User: The target is lactoylglutathione lyase: MAEPQPATGLTDEVALSCCSDPDPSTKDFLLQQTMLRIKDPKKSLDFYTRVLGMTLIQKLDFPTMNFSLYFLAYEDKNDFPKDKNEKMAWVFSRKATLELTHNWGTENDETQSYHNGNSDPRGFGHIGIAVPDVYGACKRFEELGVKFVKKPDDGKMKGLAFIQDPDGYWIEILNPNKIAATISS
The starting nanobody, numbered sequentially along its chain, is: QVQLVESGGGLVQAGASLRLSCAASGSGVSVDRYVNGWYRQAPGKQRELVAAIAAGSNVTNYADSVKGRFTISRDRAKNMVYLQMNSLKPEDTAVYYCNFAEPVSIVLIESWGQGTQVTVSS

The predicted pose of the binder on its target:
């Protein structure tokens, strides 16, 4: 039986040796947001709420600087604090929020677009949405006209998909309970 | 890093015109990446926004006190931002600052010029 030797990447031992135990001062840190620049908030808000089922939890306008921010999350609108200062703290205490930045006017320029990180120069890749049924979700996405990078049965990684939002940002669609089987196939 | 240098200020009489220029330089700089703005500060007063152009578009915003008299513009090829100031009033007397801002959340990452003096005599 072949030993688990490294080919060209780090061995598990070396990778773990690069990690430290978390400092106690970080125990309450959380990954709070990812920001994406968007061309047209009408399209993005429709996609993230109607197609992906997120909730718009905060809209902030900066008219002197001609931009707006839209915060989206998997949250229930009935949980919004009524006091606006408490609401702001609540919003920035949510895990895994999506911040959409709209510079006003980009929607009116047919030549304007944002780079999604998946062509040269490469950078940001994608966000991931965990779903209980990838095939069911993707069937609905197809019926809604959602653009795919990879359908669930395309290629070797069965049961995992990539879709695009209106700006072309990649979104991975995965089932946490099926990932081990997908990697082994 | 963006470096900004203003020019075009001076002493003029009420009713006259001036054009302020802001030259942007730095590795890979493009004025379109930023909200381009002009601010002013009169003696004893807070710095105030005069005009701004949105990042990535030509949408503009003006302070009420300058609407119809001032025009902000950019020249992408030269990496220049301008403020055309017409029908100047003594109340327009201030140091004018060029500002480039990148909205990155509820905060801005900003670069400022050194300022250019505009004095309008009655």
């Amino acid at each position: 039986m072949a030993e688990p030797q490294p080919a060209t990447g780090l061995t598990d031992e070396v990778a773990l040796s690069c990690c430290s135990d978390p400092d106690p001062s970080t125990k309450d840190f959380l990954l709070q947001q990812t920001m994406l620049r968007i061309k047209d908030p009408k399209k993005s808000l429709d996609f993230y709420t109607r197609v992906l089922g997120m909730t718009l939890i905060q809209k902030l306008d900066f008219p002197t600087m001609n931009f707006s921010l839209y915060f989206l999350a998997y949250e229930d609108k009935n949980d919004f604090p009524k006091d606006k200062n408490e609401k702001m703290a609540w919003v920035f205490s949510r895990k895994a929020t999506l911040e959409l930045t709209h510079n006003w006017g980009t929607e009116n320029d047919e030549t304007q677009s944002y780079h999604n990180g998946n062509s040269d120069p490469r950078g940001f890749g994608h966000i991931g949405i965990a779903v209980p049924d990838v095939y069911g979700a993707c069937k609905r996405f197809e019926e809604l006209g959602v653009k795919f990078v990879k359908k669930p049965d395309d290629g070797k990684m069965k049961g995992l998909a990539f879709i695009q939002d209106p700006d072309g940002y990649w979104i991975e669609i995965l089932n946490p309970n099926k990932i081990a089987a997908t990697i082994s196939s | 890093q963006v470096q900004l240098v203003e020019s075009g200020g001076g002493l003029v009489q009420a009713g006259a015109s001036l054009r302020l220029s802001c030259a942007a330089s730095g590795s890979g700089v493009s004025v379109d990446r930023y909200v381009n703005g002009w601010y002013r500060q009169a003696p004893g007063k807070q710095r105030e926004l005069v005009a701004a152009i949105a990042a990535g578009s030509n949408v503009t915003n003006y302070a009420d006190s300058v609407k119809g008299r001032f025009t902000i513009s950019r020249d992408r090829a030269k990496n220049m931002v301008y403020l055309q100031m017409n029908s100047l009033k003594p109340e327009d007397t201030a140091v004018y600052y060029c500002n480039f801002a990148e909205p990155v959340s509820i905060v801005l990452i900003e670069s400022w010029g050194q300022g250019t003096q505009v004095t309008v005599s009655s």
Where do they meet?

Reply: The binder's CDR2 lies against target N66 and N103 through T106, while CDR3 reaches target M65, F67, R37 and E99. Every structure here is computed rather than measured, as is every verdict on whether binding rises, falls or holds.

User: With A101Y+I106L, would the binder hold the target more firmly?

Reply: No, far less firmly, the prediction says. In CDR3, A101 grazes target M65, and I106 lies lightly against a hydrophobic patch of target L60, F62, L69 and F92. The mutant has no reliable pose, so neither the added ring nor the shifted branch can be singled out.

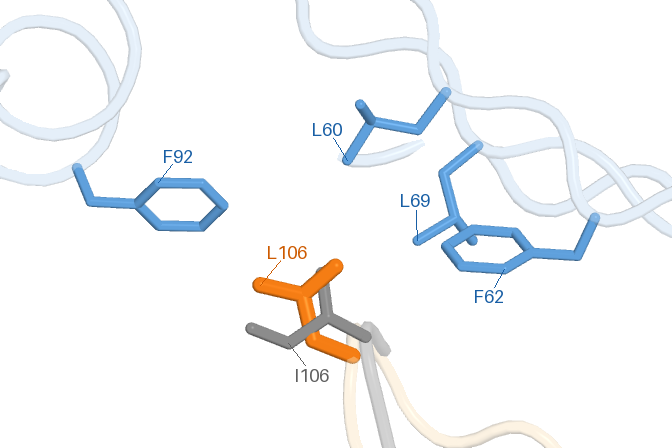
Binder I106L beside target L60, F62, L69 and F92, with the old side chain gray, the new orange and the target blue. Each close-up shows one of several predicted models, with close polar atoms joined by dashes; some don't hold up in repeat predictions, and the text doesn't count them.

User: Is V35M+I53T+V59G an improvement over the baseline?

Reply: No, it's a large predicted step backward. Binder V35, in CDR1, rests on target M65. In CDR2, I53 skims target N66, and V59 covers target N66 and W104. Glycine would remove that cover, but the mutant's placement is too uncertain to assign a cause.

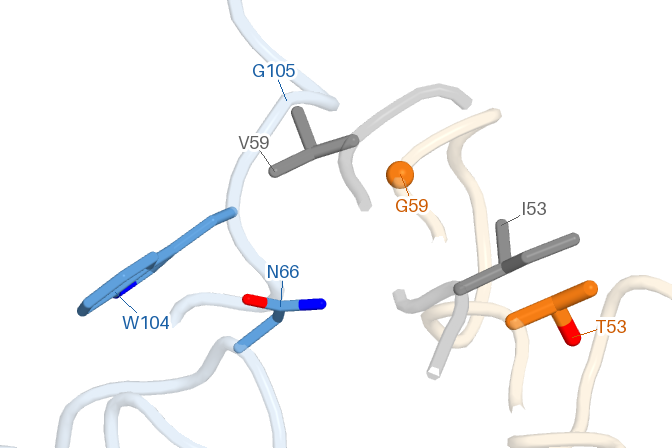
Binder V59G and I53T with target N66, W104 and G105.

User: Suppose A54Y+S105N were present. Would this be a poorer binder?

Reply: Yes, it's predicted to be much poorer. A54 in CDR2 sits against target N66, and S105 in CDR3 hydrogen-bonds to target E99. Both replacements are larger and might crowd the interface, though no dependable complex emerges to show it.

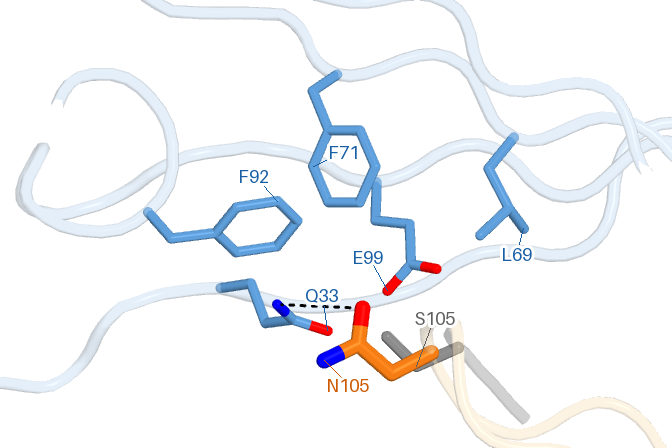
Binder S105N with target Q33, L69, F71, F92 and E99.

User: Would V35I+A55P+V59E tighten the hold?

Reply: No, the modelled hold is far weaker, and the new contacts are unresolved. Binder V35 meets target M65, A55 in CDR2 meets target N103, and V59 lies on target W104. Proline restricts the backbone and glutamate puts charge near an aromatic ring; either might be costly.

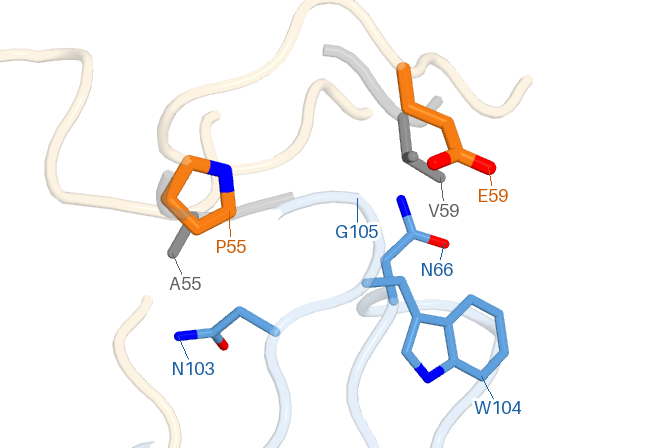
Binder V59E and A55P with target N66, N103, W104 and G105.

User: Does S57K+P103V improve on the baseline?

Reply: No, it's a major computed setback, with no trustworthy pose. Binder S57, in CDR2, hydrogen-bonds to the backbone of target W104 and nestles against target G105 and T106, while binder P103, in CDR3, touches target F67. Lysine may be too long for serine's niche.

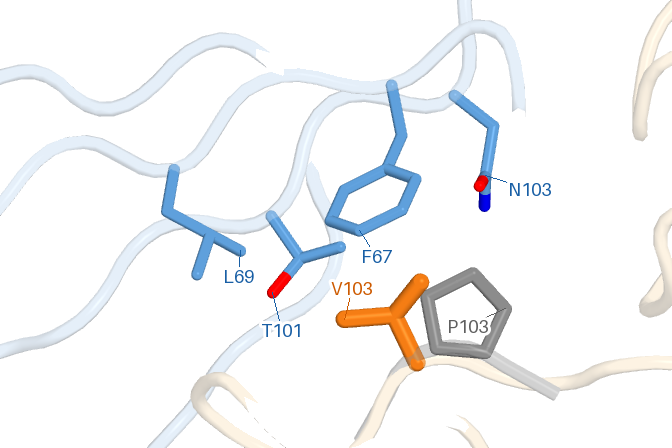
Binder P103V with target F67, L69, T101 and N103.

User: Would I53T+P103T make it a poorer binder?

Reply: No, a better one by prediction, and this becomes the baseline. Binder T103 keeps proline's contact with target F67 and adds a hydrogen bond to target N103, as its hydroxyl allows. Binder T53 and A52 gain backbone hydrogen bonds to target N66, and I106 settles onto target F62. Together these apparently outweigh losing binder E102's salt bridge to target R37 and S105's bond to target E99.

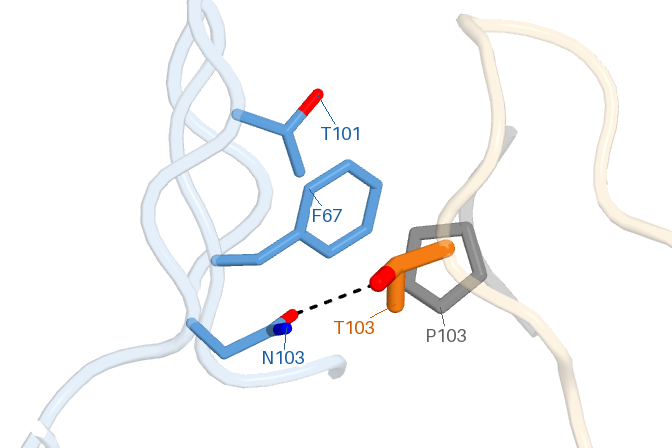
Binder P103T with target F67, T101 and N103.

User: With A52Y+A55W, would the grip be firmer?

Reply: No, it's expected to be far looser. These CDR2 alanines lie close to the target, A52 bonding through backbone to its N66 and A55 touching its N103. Large rings plausibly don't fit, although no convincing pose shows a clash.

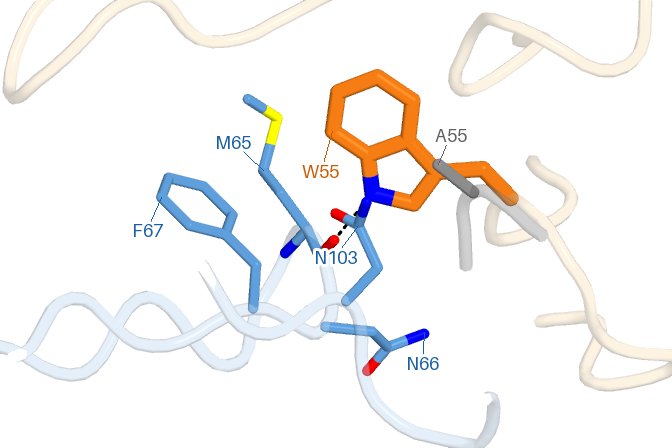
Binder A55W with target M65, N66, F67 and N103.

User: Is G56N+V59Y+L108P an improvement?

Reply: Yes, a predicted improvement, and it is carried forward. In CDR2, G56 only brushes target T106 and Q112, whereas N56 hydrogen-bonds to target N103 and leans on target Y114. Binder Y59 keeps valine's contacts with target N66 and W104, offering a broader face. In CDR3, P108 retains leucine's contacts with target M65 and F67, while A101 closes onto target M65 and I106 onto target L69 and F92. The credit belongs to the set.

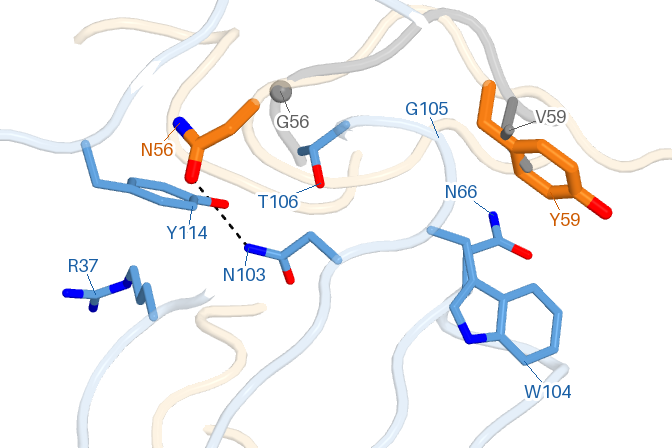
Binder V59Y and G56N with target R37, N66, N103, W104, G105, T106 and Y114.

User: Suppose we add A55V+Y59K+S105D. Is binding poorer?

Reply: Yes, far poorer in the model. Binder V55 still touches target N103, but neighboring N56 loses target N103 and Y114. Binder K59 keeps target W104 and gives up target N66. Where S105 skims target F67 and L69, D105 brings negative charge near target E99, probably a repulsion.

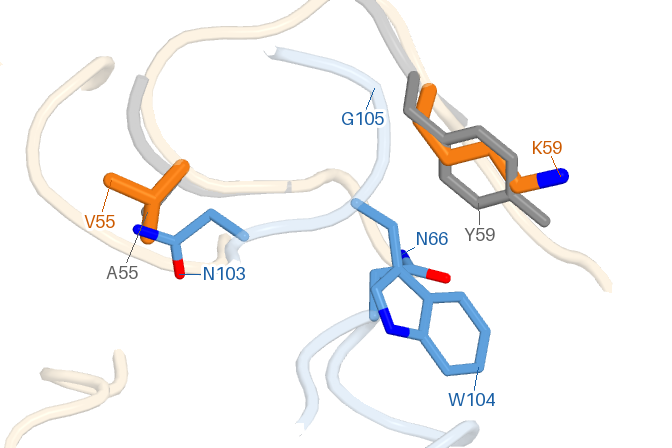
Binder Y59K and A55V with target N66, N103, W104 and G105.

User: Would A52G+S57T hold on more firmly?

Reply: No, less firmly, as computed. Binder position 52 has only glancing contacts before and after. T57 stays against target G105 and T106 but lacks serine's bond to the target W104 backbone, perhaps because of its extra methyl. Binder N56 also loses its bond to target N103, although N61 in CDR2 gains one to target N66.

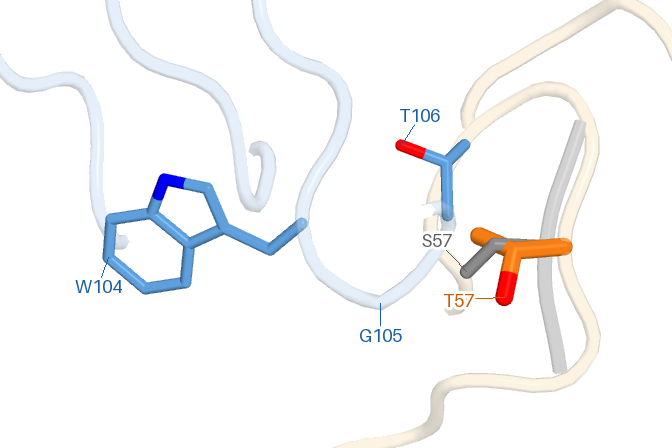
Binder S57T with target W104, G105 and T106.

User: Is A55T+S57Q a step up from the baseline?

Reply: No, a long predicted step down. Binder T55 touches target N103 as alanine does, but Q57 keeps no lasting target contact. N56 loses target N103 and Y114, as in the mutant containing A55V, so a branched neighbor may displace it. Binder I106 gains target L60, evidently too little to compensate.

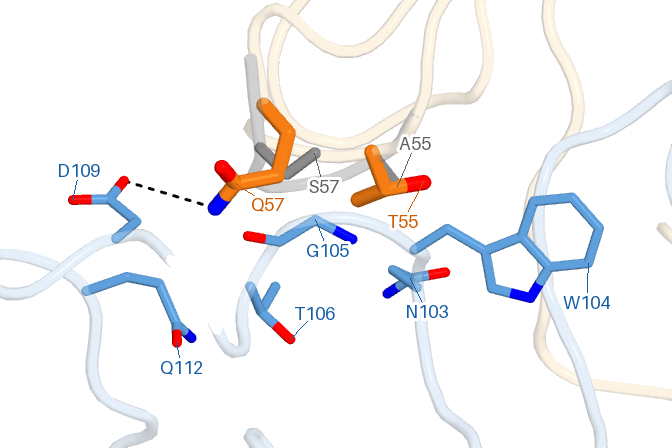
Binder S57Q and A55T with target N103, W104, G105, T106, D109 and Q112.

User: Would reverting with T53I+T103P weaken it?

Reply: Yes, predicted binding is weaker. Binder I53 loses the backbone bond to target N66, and P103 keeps target F67 but cannot bond to target N103. Binder N56 gains a bond to target Y114, yet the result supports the threonines as a pair.

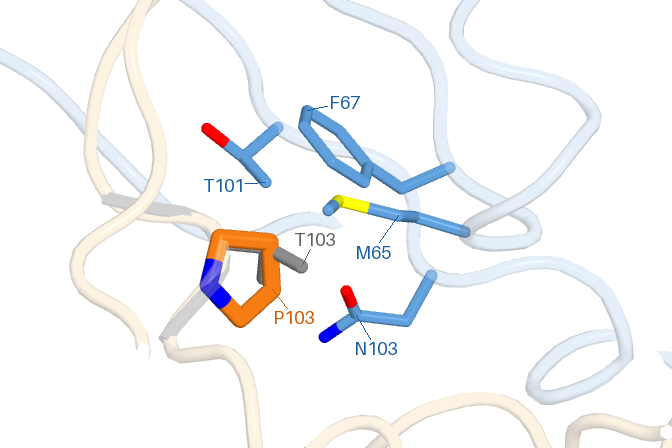
Binder T103P with target M65, F67, T101 and N103.

User: With S57Y+I106G, would it hold more tightly?

Reply: No, much less tightly by prediction, with no settled pose. Tyrosine puts bulk in serine's spot beside target W104, G105 and T106, while glycine removes the side chain resting on target F62, L69 and F92. Either could explain it.

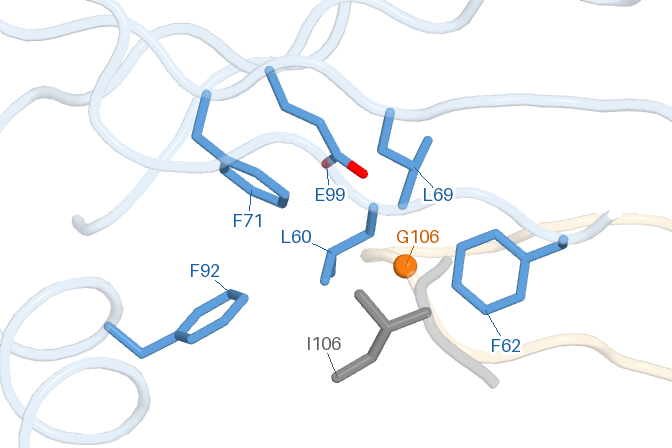
Binder I106G, laid onto the baseline's pose, with target L60, F62, L69, F71, F92 and E99.

User: Is A52S+N56D better than the baseline?

Reply: Yes, it's a computed improvement and the new baseline. Where alanine makes only faint contact, binder S52 hydrogen-bonds to target N66 and the target T64 backbone. Binder D56 keeps asparagine's contacts and adds a hydrogen bond to target Y114, while I106 gains target F71. Short polar side chains seem to suit these polar partners.

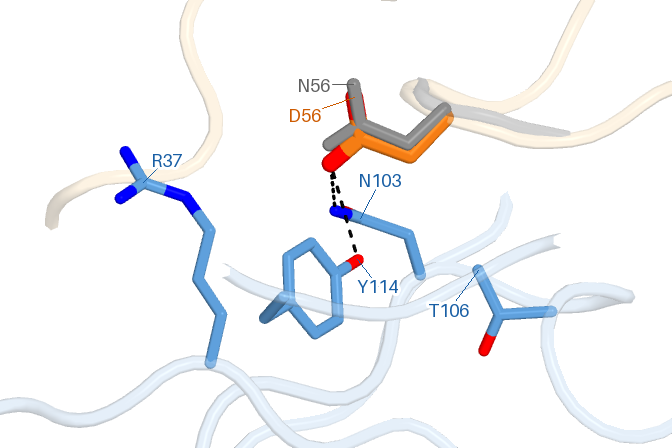
Binder N56D with target R37, N103, T106 and Y114.

User: Suppose V35L+T103V were present. Would binding suffer?

Reply: Yes, heavily, according to the model. Binder L35 still touches target M65. V103 has threonine's shape and keeps target F67, but has no hydroxyl for target N103. Binder I106 gains target F62, while S52 and N61 lose their bonds to the backbone of target T64 and P63, and A101 leaves target M65. The larger leucine may be shifting that target loop.

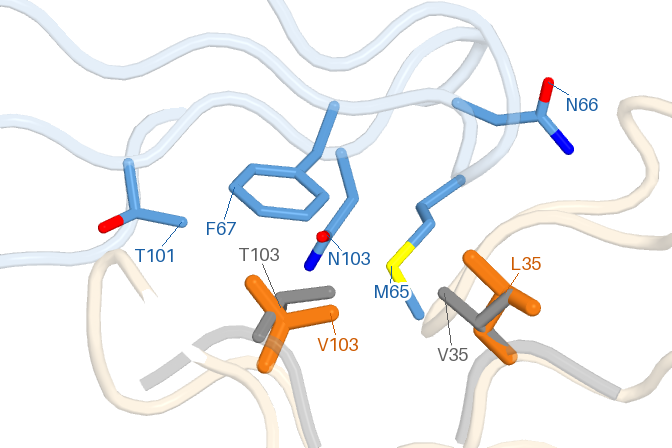
Binder T103V and V35L with target M65, N66, F67, T101 and N103.

User: Would S57N+N61I give a firmer hold?

Reply: No, a far weaker one is predicted. Binder N57 preserves serine's contacts, including the target W104 backbone bond. Binder I61 trades asparagine's bond to the target P63 backbone for packing against target T64 and N66. That lost bond is a suspect, but the contacts hardly explain so large a drop.

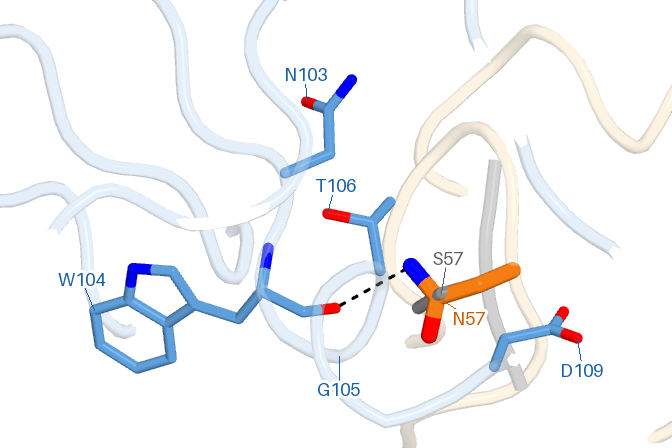
Binder S57N with target N103, W104, G105, T106 and D109.

User: Which design is best overall?

Reply: The one carrying A52S+I53T+G56D+V59Y+P103T+L108P, which has a confidently modelled interface and is predicted to bind far better than the start: QVQLVESGGGLVQAGASLRLSCAASGSGVSVDRYVNGWYRQAPGKQRELVASTAADSNYTNYADSVKGRFTISRDRAKNMVYLQMNSLKPEDTAVYYCNFAETVSIVPIESWGQGTQVTVSS

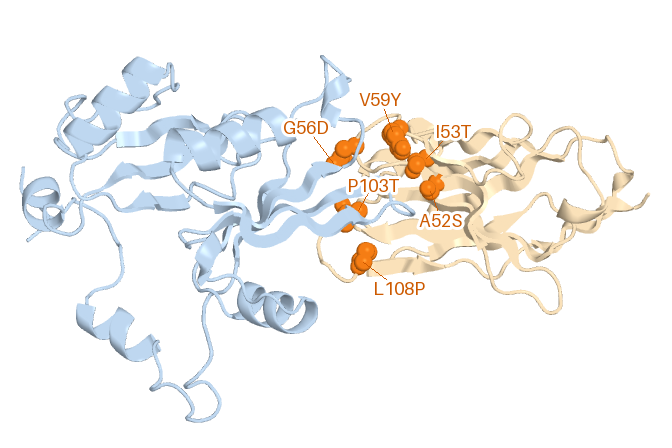
The final complex, target pale blue and binder pale orange, with side chains that differ from the start as orange spheres.

User: What does this target want from a binder?

Reply: The predictions favor short hydrogen-bonding side chains in CDR2: serine at 52 for target T64 and N66, aspartate at 56 for target N103 and Y114, serine at 57 for the target W104 backbone, and asparagine at 61 for the target P63 backbone. Binder T53 bonds through backbone to target N66, and Y59 covers target W104.

Elsewhere they favor mostly nonpolar packing: binder V35, A101 and P108 around target M65, and I106 against target L69, F71 and F92. Threonine at binder 103 does both jobs, touching target F67 and bonding to target N103.

They argue against aromatic bulk at binder 52, 54 or 101, enlarging V35, A55 or S57, stripping I106, and placing negative charge near target E99. Since every mutant combines mutations, these preferences for individual positions remain inferences.